# Editing an antibody against a ribonuclease P protein

The target was the protein component of ribonuclease P from Microbacteriaceae, part of the enzyme that trims the 5′ ends of precursor tRNAs. The binding site lay mainly on two helices and the loop that follows the first of them. The binder was an antibody Fv, made of heavy and light variable domains.

Target sequence: MLTRANRIIAGSDYRRVSRRGRRTAGKFAVVSVVSPSTAGVPRFGFIITRKIGGAVVRNRVRRRMKAIARSLVDQGMPARDVVVRALPAAVSADWASLHHEIEAAAMGSMK

Starting design: VH: EVQLVQSGAEVKKPGASVKVSCKASGYTFTDYTISWVRQAPGQRLEWMGYINLLWDITKYNEKFTGRVTITRDTSASTAYMELSSLRSEDTAVYYCARRPLAFSSPSSSREDYWGQGTLVTVSS VL: DIQMTQSPSSLSASVGDRVTITCRASQDISEMLNWYQQKPGKAPKLLLYYAKTLESGVPSRFSGSGSGTDYTLTISSLQPEDFATYFCQQWLSAPYTFGGGTKVEIK

Predicted starting complex, target first:
């Protein structure tokens, strides 16, 4: 369960991170990262469109990505703004591969 | 070969402190988290805390926050756990275990290597 | 803190029996759960992670199931080497709490 303090809510923040962020395109997601976060804490936003599937499928993908984000915040990560855009392959991803891809992009070096 | 080698068994009196070492080899030390877990005789495993070696971030189980300190010596590839104000109920085997970070391993969700354990006995 | 309640605390079974061990979390842990085997005098050994994913080298008679708050470890045909204590651990949120364990004794 990802708390409100660790969520990107405002559309302007989504656009800023998507446009200015360091982008990593993986198998399951496109991850955009801005460091440091203007909020001083790690924050995550998720983009899960109808291209992913119906409402049930999108909610499942969202739940999995939110759980990964909560785990990353709790395991100690830098204060970054991270937007995760799901790709169709995320629907059938195994947990370990999905977690690995998002963690590597969110917590890796910004150099 | 990945190894975590812990310091030897210790006998302590109540009120003393103990510092257990965990020397890592066979991998890049700073790409991992080191967790400390203890087990009193016949009891469940109890997570004590970790150090994320990449970001130098520590986190403690609040049960131990006033008494536990986790540190590292990167040049020696060694993590330490110090427990102060020892009581008889702190008698336990203390384990270190590493957890991969995602960019070092695809399986970052699990402690993949454990130390052999260090018995700490607290008796008067 | 997320509480992990494990049952039974012990059981006795015969070689070949199907054994089921349950673990209940005090809140939804989204399958962020590991299962460990521990033999006397040894460090824990990981069996499953992400609730259902078998660690490399672990026999296929071990399987995991569950979601949300309720999780199960199953040994489909108990072998003599499976005499051990089994623990679950959640890793969604610190403190990363363990279940109380289930001691499996072979008759």
């Amino acid at each position: 369960m990802l708390t409100r303090a660790n969520r990107i809510i405002a559309g302007s923040d989504y656009r800023r991170v998507s446009r200015r962020g360091r982008r990593t395109a993986g198998k399951f997601a496109v991850v955009s990262v801005v460091s440091p976060s203007t909020a001083g804490v790690p924050r995550f936003g998720f983009i899960i469109t109808r291209k992913i599937g119906g409402a049930v499928v999108r909610n499942r993908v969202r739940r999995r990505m939110k759980a990964i984000a909560r785990s990353l915040v709790d395991q100690g990560m830098p204060a970054r703004d991270v937007v995760v855009r799901a790709l169709p392959a995320a629907v059938s991803a195994d947990w370990a591969s999905l977690h690995h891809e998002i963690e590597a992009a969110a917590m890796g070096s910004m150099k | 070969e990945v190894q975590l080698v812990q310091s030897g068994a210790e006998v302590k009196k109540p009120g003393a402190s103990v510092k257990v070492s965990c020397k890592a080899s066979g991998y890049t030390f700073t790409d991992y988290t080191i967790s400390w877990v203890r087990q009193a005789p016949g009891q469940r495993l109890e997570w004590m805390g970790y150090i994320n070696l990449l970001w130098d971030i520590t986190k403690y189980n609040e049960k131990f926050t006033g008494r536990v300190t986790i540190t590292r010596d990167t040049s020696a590839s060694t993590a330490y756990m110090e427990l102060s104000s020892l009581r008889s109920e702190d008698t336990a085997v203390y384990y270190c275990a590493r957890r991969p970070l995602a960019f070092s391993s695809p399986s970052s969700s699990r402690e993949d290597y454990w130390g052999q354990g260090t018995l700490v006995t607290v008796s008067s | 803190d997320i509480q992990m309640t494990q049952s039974p605390s012990s059981l006795s079974a015969s070689v070949g029996d199907r054994v089921t061990i349950t673990c209940r979390a005090s809140q939804d842990i989204s399958e962020m759960l590991n299962w460990y085997q521990q033999k006397p005098g040894k460090a824990p050994k990981l069996l499953l992670y992400y609730a259902k994913t078998l660690e490399s080298g672990v026999p296929s008679r071990f399987s995991g199931s569950g979601s949300g708050t309720d999780y199960t470890l199953t040994i489909s045909s108990l072998q003599p080497e499976d005499f051990a204590t089994y623990f679950c651990q959640q890793w969604l949120s610190a403190p990363y709490t363990f279940g109380g364990g289930t001691k499996v004794e072979i008759k």

All structures and binding outcomes described here were computed, and none was measured in an experiment. Binder residues carry H: or L: for the heavy or light chain, while target residues have no prefix. Numbering runs sequentially along each chain. Each trial was compared with the parent, the best design up to that point.

At the start, CDR-H2 faced the target stretch from D74 to P78, and CDR-H3 lay by H100 and E103. The light chain spanned both helices, meeting A67, R70 and S71 on one and W95 and H99 on the other.

## Around D74 and E103

Trial 1 combined H:I57E with L:A94N and gave a large predicted loss. In the parent, H:I57 rested against G76 and the backbone of L:A94 hydrogen-bonded to D74. The variant could not be placed reliably on the target. Glutamate may have suited the nonpolar contact poorly, or asparagine may have crowded D74, but the two effects could not be separated. The parent was retained.

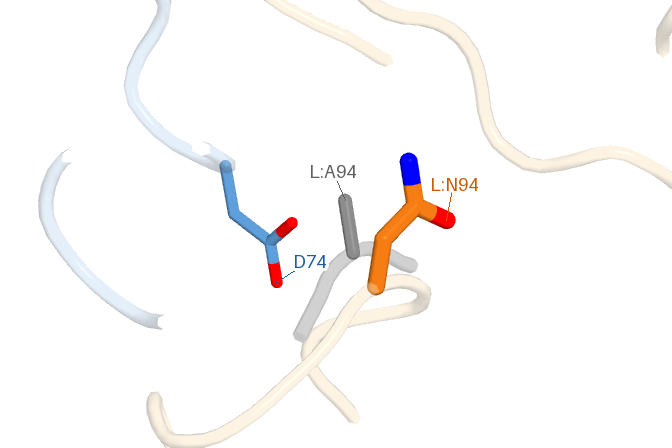
L:A94N is shown by D74, with the old side chain in gray, the new one in orange and target residues in blue. These views use one predicted model apiece and draw its polar contacts as dashes; the description keeps to bonds found in a majority of the models.

In trial 2, H:R99K and H:F103L left predicted affinity about the same. Neither basic residue at H:99 held a persistent target contact. H:F103 had only grazed H100, A104 and M107, whereas leucine lay against E103 and made a backbone hydrogen bond to it. Elsewhere, L:M32 reached W95 and H:P106 left H100. The contacts were rearranged without evident benefit, and neither edit was kept.

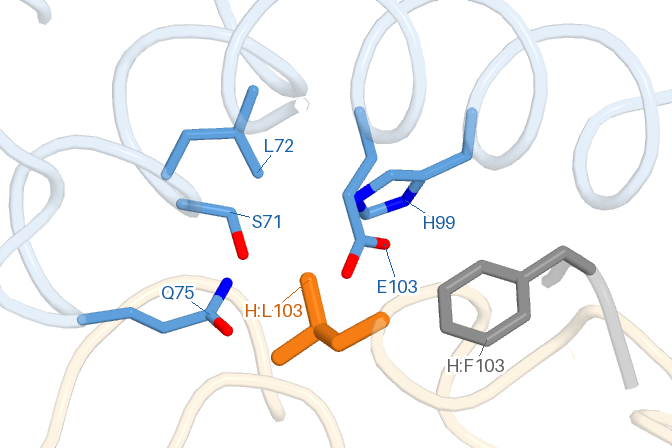
H:F103L is shown with target residues including Q75, H99 and E103, the old binder overlaid on the new pose.

## Between the helices

Trial 3 paired H:F103Y with L:M32Y, and the design was predicted to bind better. L:Y32 kept methionine's contacts with A67, I68 and S71 while extending to W95 and H99, with a hydrogen bond to the latter. Tyrosine offers a broad ring and a polar tip, which plausibly suited this partly polar surface between the helices. H:Y103 also settled against A104 and M107, so the credit could not be divided. Both edits were carried forward, although the hydrogen bond from L:E31 to W95 was lost.

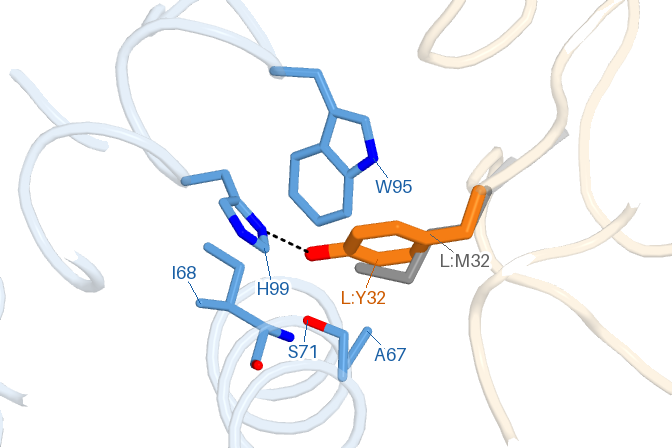
L:M32Y is shown among A67, I68, S71, W95 and H99.

Trial 4 introduced H:S107G and L:Y32V, which made the design far less likely to bind, by the model. The parent's H:S107 had a backbone hydrogen bond to H100, and L:Y32 bridged the helices. No dependable pose emerged for the variant. Valine was probably too short to form that bridge, and glycine may have loosened CDR-H3. Both edits were discarded.

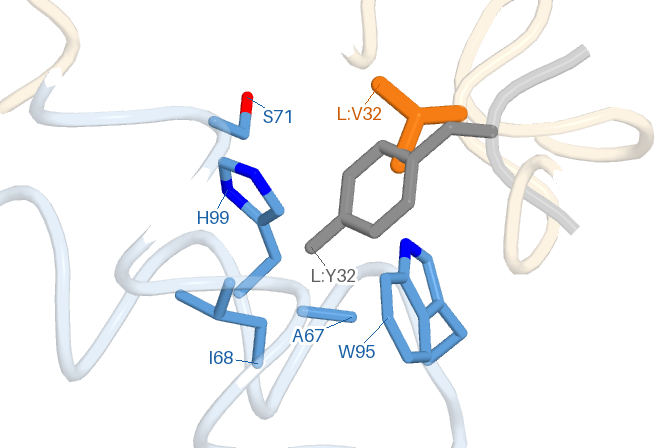
L:Y32V is shown with A67, I68, S71, W95 and H99.

## Heavy-chain contacts at Q75 and E103

With H:Y50F and H:L101D, trial 5 had lower predicted affinity. H:Y50 had hydrogen-bonded to the backbone of D74, Q75 and G76, while phenylalanine, lacking the hydroxyl, only lay against Q75. H:L101 had brushed E103, but aspartate made no lasting contact, and neighbouring H:A102 lost its backbone hydrogen bond to E103. A negative charge near that glutamate may have disturbed the loop, though the edits were not tested apart. New bonds to Q75 and S109 did not compensate, and the parent stood.

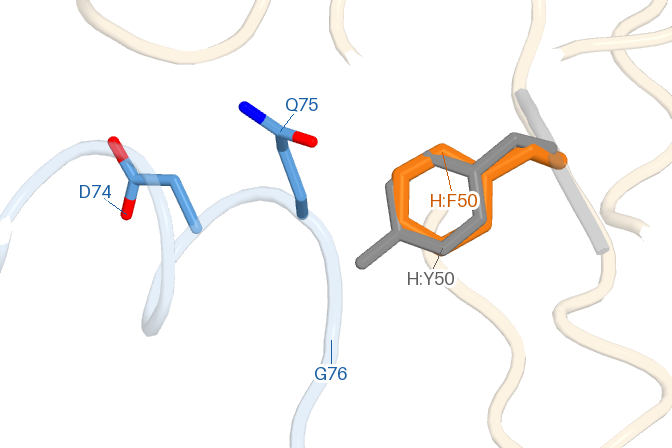
H:Y50F is shown beside D74, Q75 and G76.

## The light chain from W95 to D74

Trial 6, H:R110S with L:S30F, brought a predicted gain. L:S30 had scarcely reached A67 and W95, whereas phenylalanine lay against both and against R63. A large ring can cover nonpolar surface that serine leaves exposed, which made this the more visible explanation. However, H:R110S also removed a faint contact with H100 and E103, and its contribution was unknown. Both edits entered the parent.

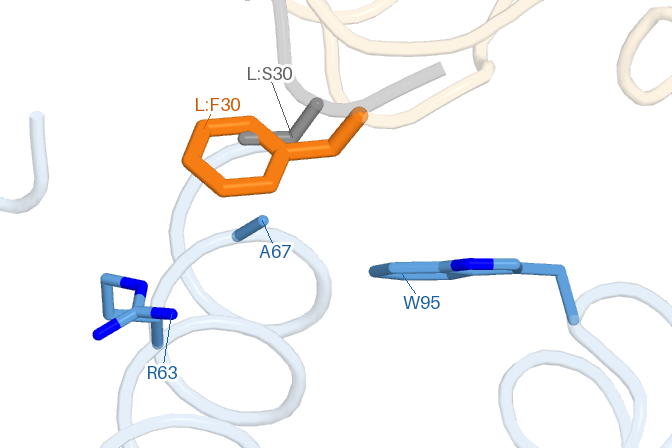
L:S30F is shown with R63, A67 and W95.

The single edit in trial 7, L:Y96F, was predicted to boost binding. The tyrosine had hydrogen-bonded to the backbone of D74, and phenylalanine simply rested against that residue. H:K59 likewise traded its salt bridge with D74 for close contact, while H:W55 gained contact with M107 and L:S93 with R70. Burying a polar group costs its interactions with water, so the hydroxyl may not have repaid that cost. The edit was kept.

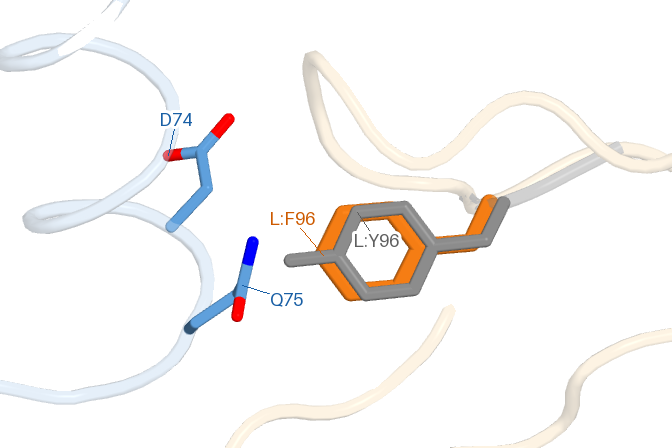
L:Y96F is shown next to D74 and Q75.

## The P78 and M107 patch

Trial 8 made H:W55Y, with essentially no change in predicted binding. Tryptophan had covered P78 and M107. Tyrosine stayed on P78 and hydrogen-bonded to R80 and the backbone of M107, while across the interface L:F30 lost a backbone bond to W95. The new polar contacts may have just offset the smaller ring. The parent kept its tryptophan.

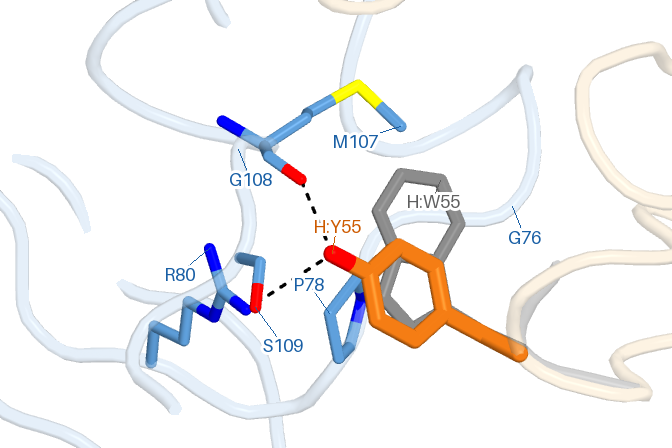
H:W55Y is shown with nearby target residues including P78, R80 and M107.

Trial 9 joined H:W55F to L:W91L and was predicted to bind about as well as the parent. Phenylalanine preserved the contacts with P78 and M107. L:W91 had lain against Q75, while leucine only skimmed S71 and Q75, and H:I57 and H:Y103 picked up P78 and M107 respectively. Neither tryptophan seemed indispensable in this combination, but the edits were not adopted.

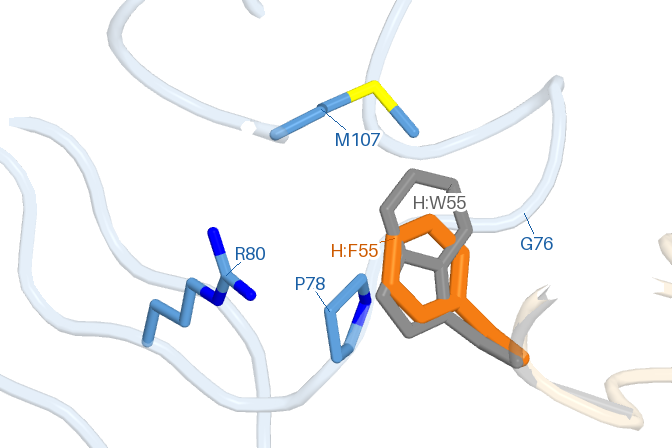
H:W55F is shown with G76, P78, R80 and M107.

## The R63 and R70 edge

In trial 10, L:D28Y produced neither a predicted gain nor a loss. The aspartate's salt bridge with R63 gave way to a glancing tyrosine contact, and H:R99 gained a hydrogen bond to the backbone of Q75. Salt bridges exposed to water often contribute little, which may have been true here. The parent was unchanged.

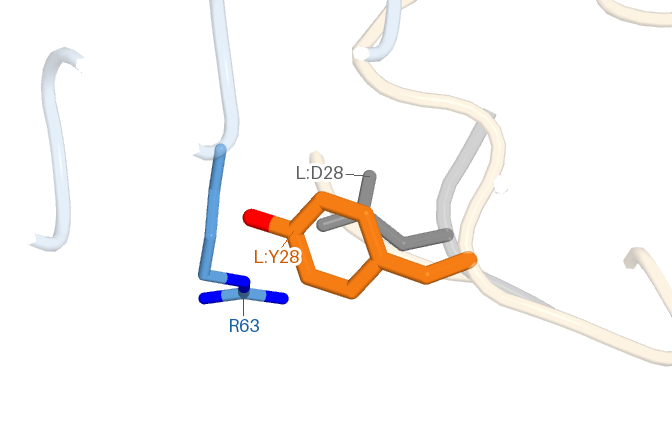
L:D28Y is shown beside R63.

Trial 11 combined H:Y103F and L:S93D, and the result was predicted to bind worse. L:S93 had lain against R70 and hydrogen-bonded to it. Aspartate formed a salt bridge there, but also brought its charge close to D74, so repulsion may have outweighed attraction. Restoring phenylalanine at H:103 meanwhile removed light contacts with H100, A104 and M107, and H:A102 lost its packing against H100. Either edit could have been responsible, and both were dropped.

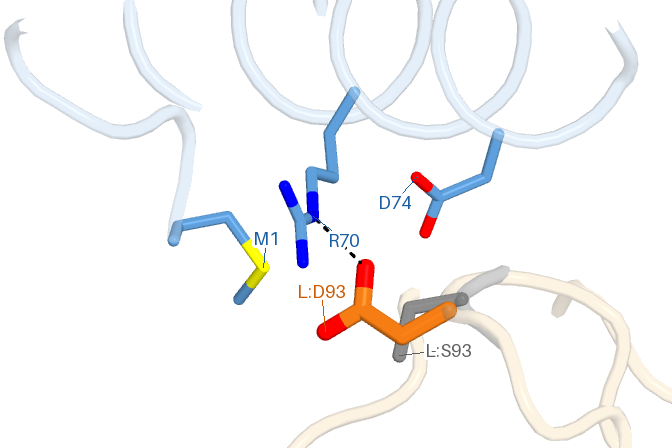
L:S93D is shown with M1, R70 and D74.

## CDR-H2 and the surface between the helices

After H:Y50D in trial 12, predicted affinity was roughly level. Tyrosine's packing and backbone hydrogen bonds along D74, Q75 and G76 disappeared, and aspartate supplied no stable replacement. New contacts from H:W55, H:I57 and H:K59 may have compensated. This tolerance cautioned against blaming the predicted loss in trial 5 on the missing hydroxyl alone. The edit was not retained.

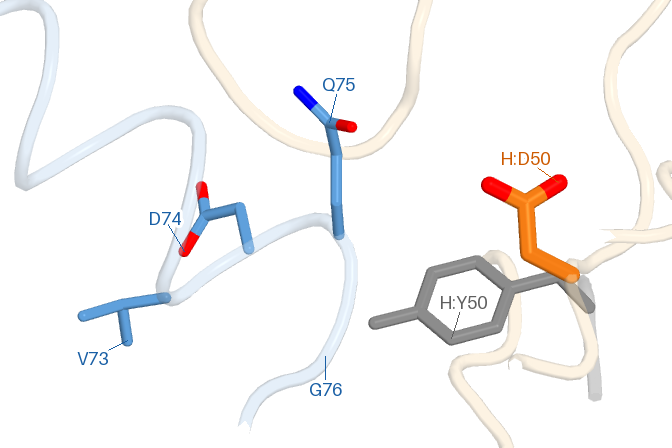
H:Y50D is shown with V73, D74, Q75 and G76.

Trial 13, H:K59Y with L:Y32W, was predicted to diminish binding sharply. H:K59 had rested on D74, and L:Y32 had contacted I68, S71, W95 and H99, hydrogen-bonding to the last. The variant's placement was too uncertain to read contacts from. Tryptophan may have been too bulky between the helices, and it lacks the hydroxyl, but replacing the lysine beside D74 could also have mattered. The parent remained.

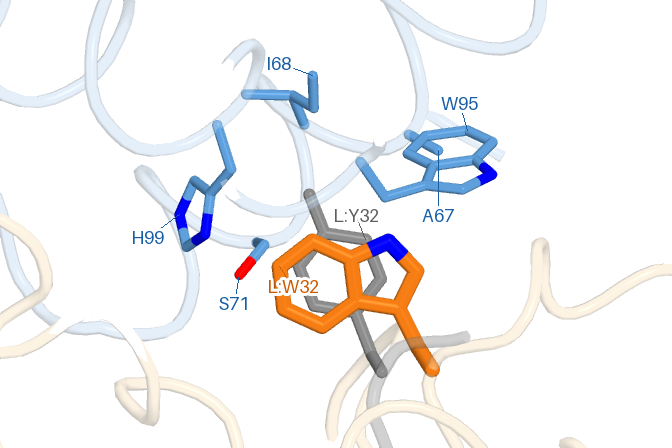
L:Y32W is shown among A67, I68, S71, W95 and H99.

Trial 14 tested H:W55L alone and gave a predicted loss. Leucine touched M77 and P78 but no longer reached M107. H:N52 also lost its hydrogen bond to the backbone of G76, and H:I57 came away from G76 and M77. Since tyrosine and phenylalanine had been tolerated, an aromatic ring probably helped seat CDR-H2 as a whole. Leucine was rejected.

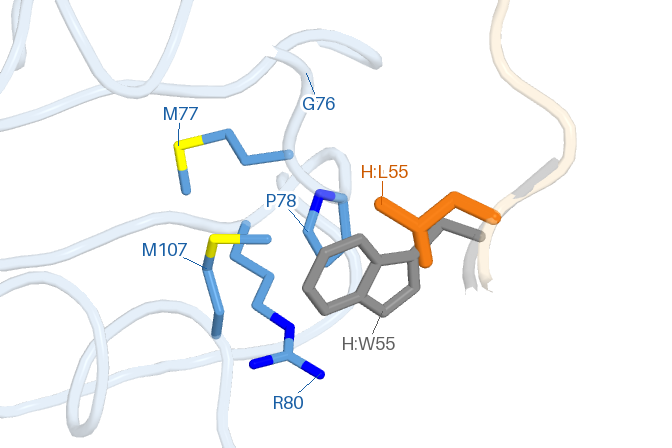
H:W55L is shown with G76, M77, P78, R80 and M107.

## The W95 and M107 flanks

Trial 15 made L:E31F, and predicted affinity was higher. Both glutamate and phenylalanine lay against W95, so a change of partners did not explain the result. An aromatic ring probably made a better neighbour for tryptophan than a carboxylate, which is costly to shield from water. The edit was carried forward.

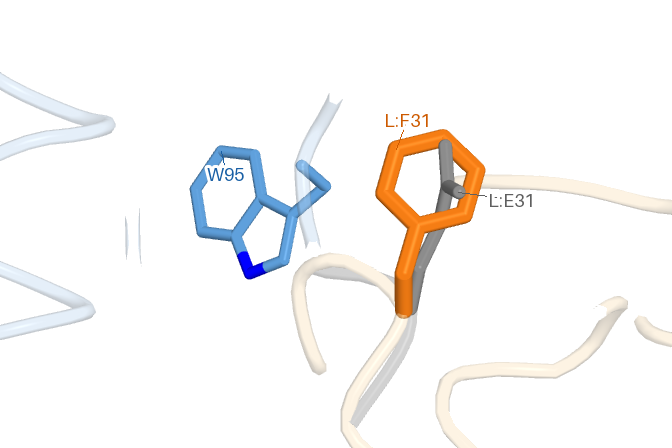
L:E31F is shown against W95.

Trial 16 repeated H:W55Y on the updated parent, and the model found it about as likely to bind. Tryptophan had covered P78, R80 and M107. Tyrosine again kept P78 and hydrogen-bonded to R80 and the backbone of M107, while H:Y50 lost its bond to Q75 and H:I57 left M77. The exchange appeared even, and tryptophan stayed.

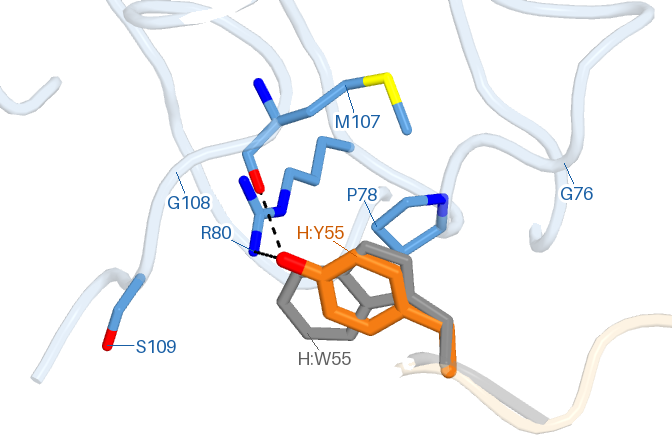
H:W55Y is shown with target residues including G76, P78, R80 and M107.

## The whole interface

The best design came from trial 15 and carried H:F103Y, H:R110S, L:S30F, L:E31F, L:M32Y and L:Y96F. It was predicted to bind far better than the starting design, with a confidently modelled interface.

Final design: VH: EVQLVQSGAEVKKPGASVKVSCKASGYTFTDYTISWVRQAPGQRLEWMGYINLLWDITKYNEKFTGRVTITRDTSASTAYMELSSLRSEDTAVYYCARRPLAYSSPSSSSEDYWGQGTLVTVSS VL: DIQMTQSPSSLSASVGDRVTITCRASQDIFFYLNWYQQKPGKAPKLLLYYAKTLESGVPSRFSGSGSGTDYTLTISSLQPEDFATYFCQQWLSAPFTFGGGTKVEIK

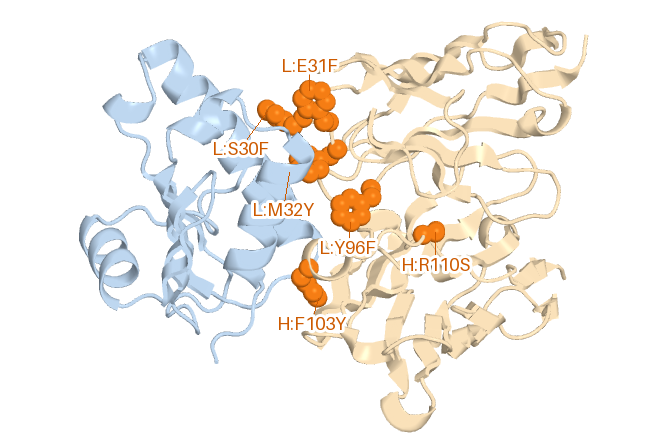
The final complex is shown with the target in pale blue, the binder in pale orange and the side chains that differ from the start as orange spheres.

The predictions favored an aromatic CDR-L1 around W95: phenylalanine at L:30 and L:31, and tyrosine at L:32 spanning from A67, I68 and S71 to W95 and H99. Of these, only L:E31F was tested alone. At D74 they favored phenylalanine over tyrosine at L:96, alongside the backbone hydrogen bond from L:A94 and a neutral serine at L:93 by R70. On the heavy chain they favored an aromatic ring at H:55 over P78 and M107. H:I57 against G76 and the backbone of H:A102 against H100 and E103 also held the final interface.

The predictions argued against leucine at H:55. Less certainly, because these edits came in pairs, they disfavored valine or tryptophan at L:32 and acidic side chains at H:57, H:101 or L:93, near the target's acidic stretches. Extra hydrogen bonds and salt bridges were no sure route to higher predicted affinity, and the model more often rewarded well-fitted aromatic rings.